Side-chain swaps in a nanobody against Arabidopsis SUV3

The target is the mitochondrial DExH-box ATP-dependent RNA helicase DExH16 (SUV3) of Arabidopsis thaliana.

Target sequence: LVEDILKVTGDDVEVHTYERLSPLVPLKVPVSSVSSIKTGDCLVTFSRKDIYAYKKTIERAGKHLCSVVYGSLPPETRTAQATRFNDETNDFDVLVASDAIGMGLNLNISRIIFSTLQKYDGSETRDLTVSEIKQIAGRAGRFQSKFPIGEVTCLHKEDLPLLHSSLKSPSPILERAGLFPTFDLLS

Starting nanobody, numbered sequentially: DVQLVESGGGLVQPGGSLRLSCAASGFTFDEYDVGWFRQAPGKEREFIGAIYYQGHDTWYAVSEKGRFTISRDNSKNTLYLQMNSLRPEDTAVYYCAAGEYTDYVDFESDYWGQGTLVTVSS

Every structure and outcome here is a computed view of the interface, and none comes from an experiment.

1. What does H56R do in the binder's CDR2 loop? It scores above the starting design and becomes the parent, the design that receives the next swap. Histidine hydrogen-bonds to target E59 and rests against L65 and F92. Arginine keeps both hydrophobic contacts and reaches target D91 for a salt bridge, while binder Q54 takes over the bond to E59. The added charge pair probably accounts for the gain.

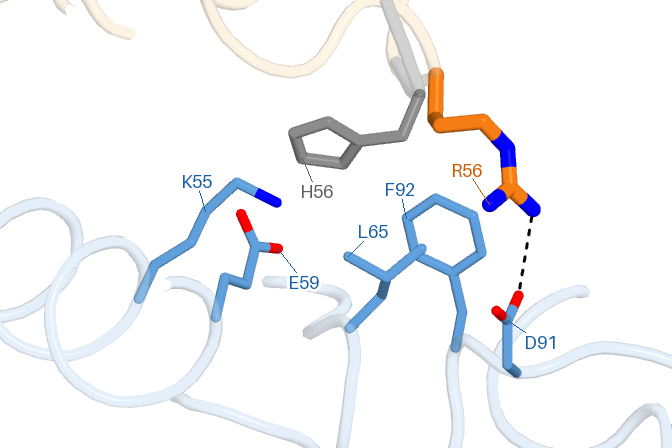
H56R, with the old side chain in gray, the new one in orange, and target K55, E59, L65, D91 and F92 in blue. Dashes in these pictures mark polar contacts in a single prediction; the discussion ignores those that don't recur across predictions.

2. How does R56Y+V105F, with a swap each in CDR2 and CDR3, compare? Predicted affinity is lower, so the parent stays. Tyrosine at 56 still touches target L65 but gives up F92 and the salt bridge to D91. Phenylalanine at 105 meets target P74 in place of valine's partners, Y70 and S72. The missing salt bridge is a plausible cause, though either swap could be responsible.

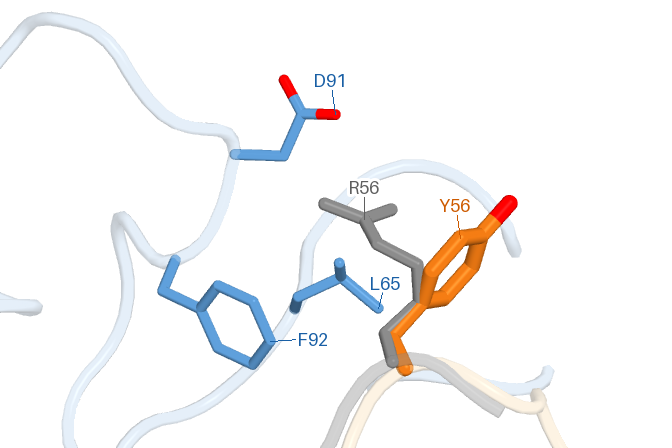
R56Y beside target L65, D91 and F92.

3. What comes of T102S+V105L, both in CDR3? This mutant scores above the parent, and both swaps carry forward. Position 102 only grazes target Y52 with either side chain. Leucine at 105 keeps valine's contacts with target Y70 and S72 and extends to R48, although binder D106 loses its salt bridge to that arginine. Leucine's longer reach seems the likelier source of the gain, but the swaps are not tested separately.

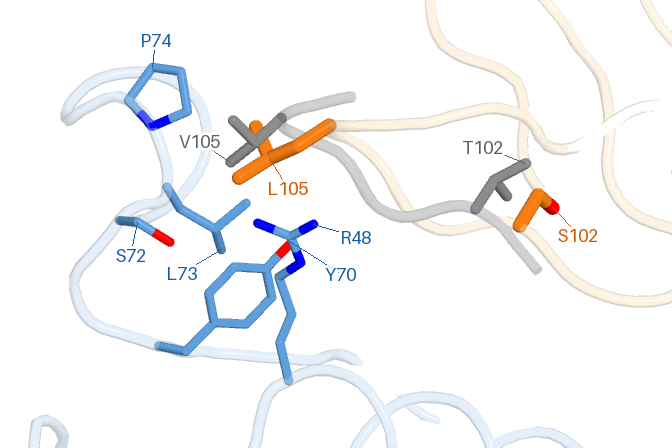
T102S+V105L with target R48, Y70, S72, L73 and P74.

4. What happens when Y53L replaces a CDR2 ring with a branched chain? Predicted affinity is far lower, and the swap is dropped. The parent's tyrosine lies against target K56 and R60 and hydrogen-bonds to E59, all on a helix. The mutant cannot be placed reliably, so its contacts are unknown. Perhaps leucine suffers from offering this charged surface neither a flat ring nor a polar group.

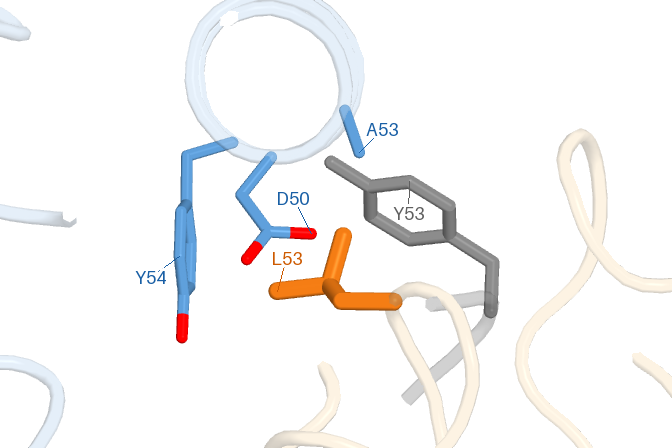
Y53L, with the parent overlaid on the mutant's pose, near target D50, A53 and Y54.

5. How does Y104R fare in CDR3? It scores far below the parent, which is retained. Tyrosine nestles against target V68, L73 and Q81, hydrogen-bonds to Q81, and has a backbone hydrogen bond with target Y52. With arginine, no dependable binding arrangement emerges. A flexible, charged chain is presumably a poor substitute for a ring in this partly hydrophobic spot.

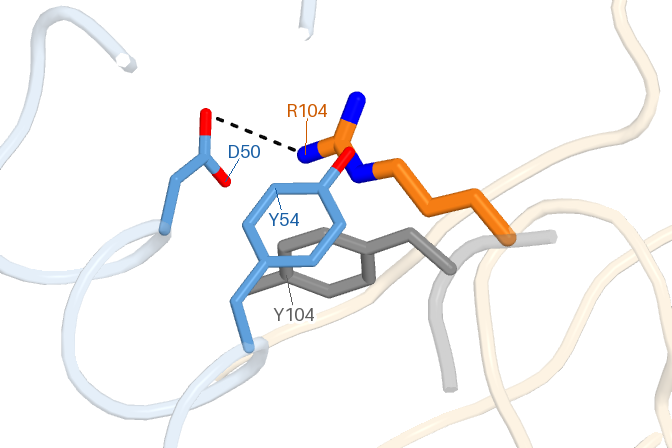
Y104R, with the parent overlaid on the mutant's pose, near target D50 and Y54.

6. What if R56H+S102T restores two starting residues while keeping binder L105? Predicted affinity is far lower, and neither swap is kept. The mutant's placement is uncertain, whereas the parent's R56 pairs with target D91 and touches L65 and F92. Since S102 hardly meets the target, and the first mutant favors arginine over histidine, position 56 is the stronger suspect. The contacts do not explain the size of the drop, because the starting design docks with both H56 and T102.

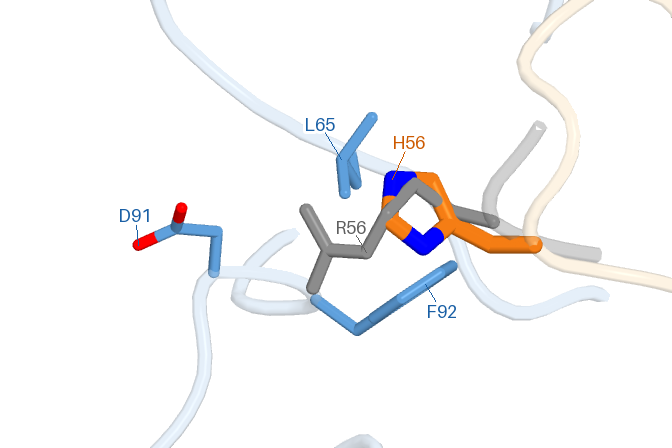
R56H beside target L65, D91 and F92.

7. What does a larger ring, Y53W, do in CDR2? The mutant scores far above the parent and replaces it. Tryptophan lies against target E59 and R60, giving up tyrosine's contact with K56 and its hydrogen bond to E59. Elsewhere, binder Q54 meets target L65, and binder D103 and Y104 gain hydrogen bonds to target Y70 and R84, respectively. The broad indole may cover the helix's long side chains well and help seat both loops.

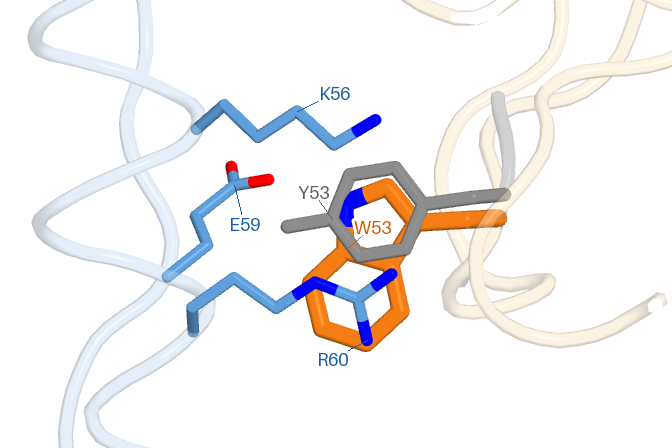
Y53W against target K56, E59 and R60.

8. How does a small acid, W53D, compare at the same position? Predicted affinity is about the same, and tryptophan stays. Aspartate trades the ring's packing for salt bridges to target K56 and R60, and binder D33 also pairs with K56. Meanwhile, binder Q54 leaves target E59 and L65 for R60, and binder R56 loses touch with target F92. Charge pairing and aromatic packing appear to be comparable ways of engaging this helix.

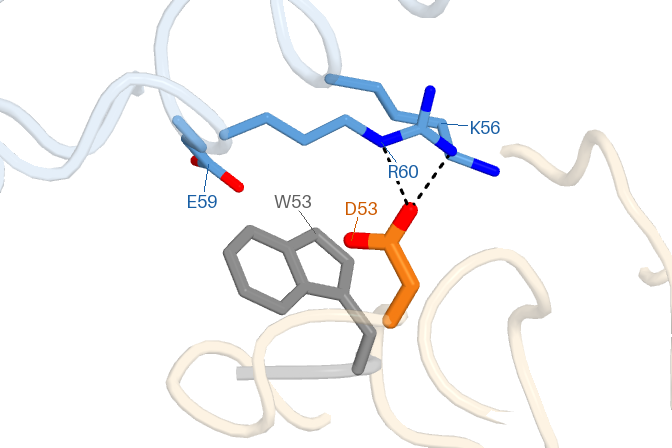
W53D against target K56, E59 and R60.

9. What is the effect of Q54H next door? It scores slightly above the parent and is carried forward. Histidine preserves glutamine's hydrogen bond to target E59 and its contact with L65, and also presses against E59. That extra packing may be partly offset elsewhere: binder R56 loses target F92, and binder Y104 loses its contact with target L73 and its hydrogen bond to Q81.

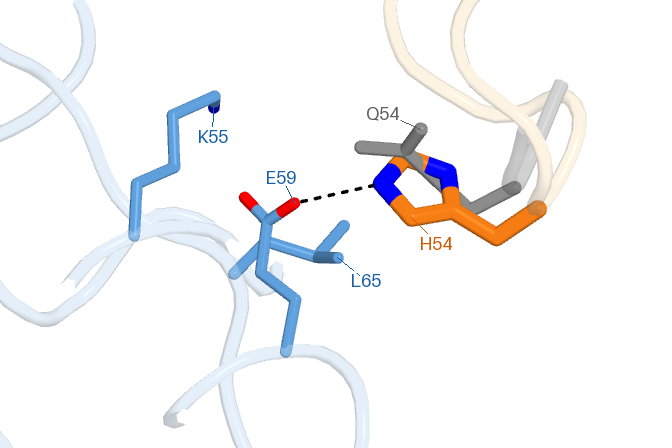
Q54H with target K55, E59 and L65.

10. What follows when Y104S keeps a hydroxyl but removes the ring? Predicted affinity is far lower, so tyrosine remains. In the parent it fits against target Y52, V68 and Q81 and hydrogen-bonds to R84. Serine merely brushes target K49, and the binder shifts, with its E100 forming a salt bridge to target K56. Together with Y104R, this suggests that the ring anchors CDR3.

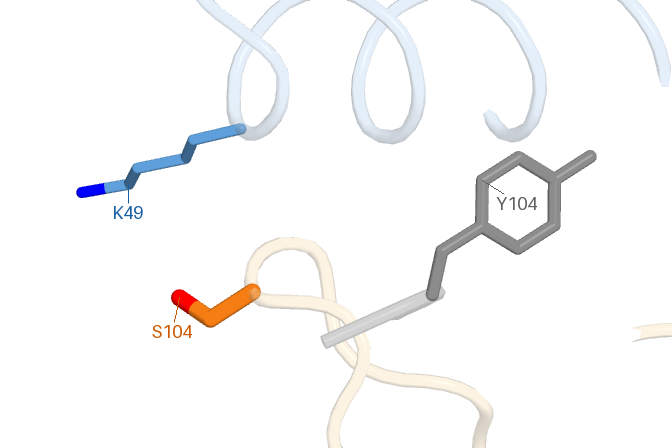
Y104S, with the parent overlaid on the mutant's pose, near target K49.

11. Does removing a CDR3 charge with E100Q matter? The mutant scores level with the parent and is not adopted. Both residues make a backbone hydrogen bond with target K56, which probably explains why the charge matters little. Binder Y104 regains target L73, while binder D103 loses its packing against target R48 and its bond to Y70.

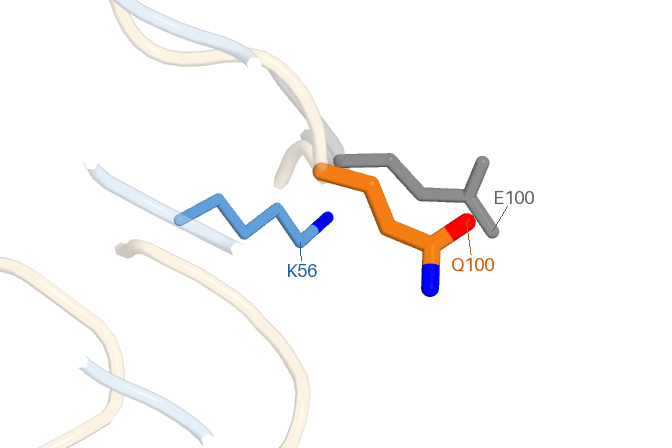
E100Q beside target K56.

12. How does L105T, a shorter and more polar side chain, perform? Predicted affinity is lower, and the parent keeps leucine. Leucine spans target R48, Y70, L73 and P74, whereas threonine rests only against P74 and hydrogen-bonds to R48. That bond and gains elsewhere, such as binder V62 meeting target P74, apparently do not make up for the lost hydrophobic coverage.

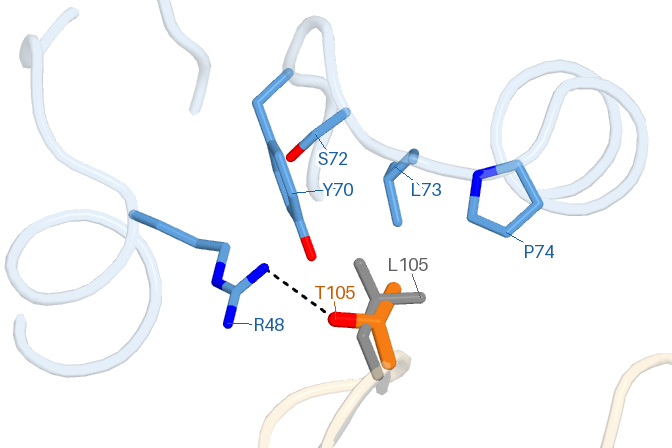
L105T with target R48, Y70, S72, L73 and P74.

13. What happens when H54K puts a positive charge near target E59? It scores far below the parent and is set aside. Lysine still touches target E59 and L65, but it loses histidine's hydrogen bond and forms no salt bridge. Binder Y52 bonds to E59 instead, while binder R56 and D57 lose their packing on target L65 and F92, respectively. Lysine seems to unsettle CDR2, a reminder that neighboring opposite charges do not always pair.

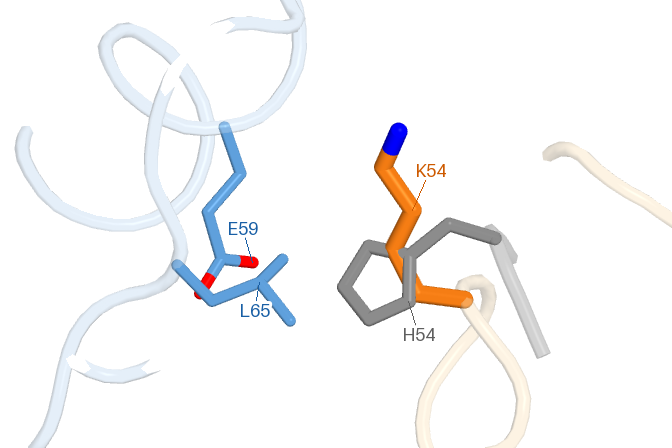
H54K beside target E59 and L65.

14. And what does H54F, exchanging one ring for another, do? Predicted affinity is far lower, so histidine stays. The mutant has no trustworthy pose from which to read contacts. Phenylalanine's side chain cannot hydrogen-bond to target E59 as histidine and glutamine can, and lysine also misses that bond, so it is a likely requirement here.

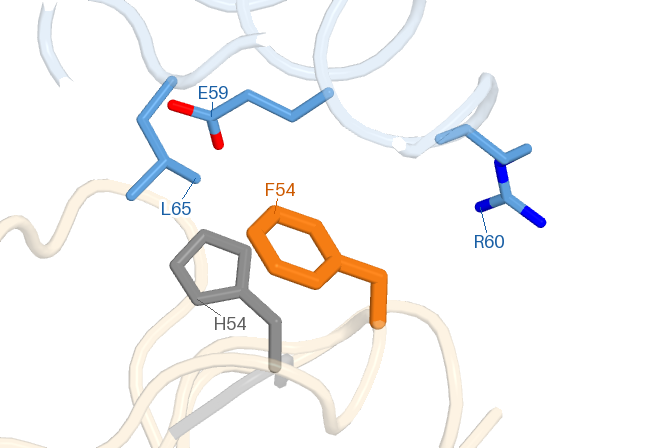
H54F with target E59, R60 and L65.

The best design overall is mutant 9, which carries Y53W+Q54H+H56R+T102S+V105L. It scores far above the start, and its interface is predicted with confidence.

Final sequence: DVQLVESGGGLVQPGGSLRLSCAASGFTFDEYDVGWFRQAPGKEREFIGAIYWHGRDTWYAVSEKGRFTISRDNSKNTLYLQMNSLRPEDTAVYYCAAGEYSDYLDFESDYWGQGTLVTVSS

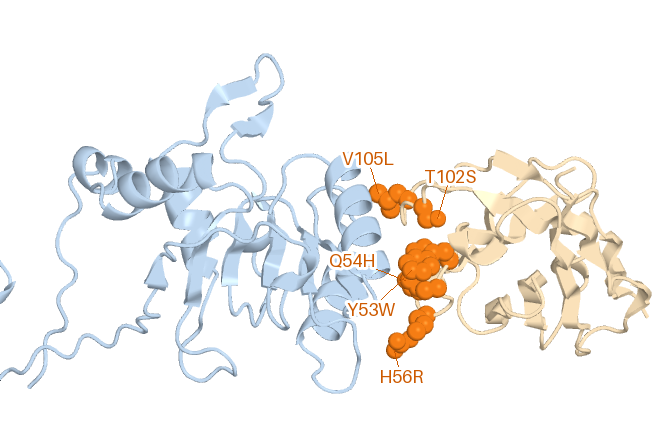
The final complex, with the target in pale blue, the binder in pale orange, and side chains that differ from the start as orange spheres.

The predictions favor a binder that engages this target through CDR2 and CDR3. In CDR2, position 53 does best with tryptophan against target E59 and R60, or with aspartate pairing with K56 and R60. Position 54 suits a side chain that hydrogen-bonds to target E59, histidine slightly more than glutamine. Arginine at 56 reaches target D91. In CDR3, the preference is for tyrosine at 104, against target Y52, V68 and Q81, and leucine at 105, across target R48, Y70, L73 and P74.

Binder D57 forms salt bridges to target K55 and R84, and binder D103 to target R48, though neither position is varied. Position 100 accepts glutamate or glutamine. The predictions argue against leucine at 53, lysine or phenylalanine at 54, giving up arginine at 56, arginine or serine at 104, and threonine at 105.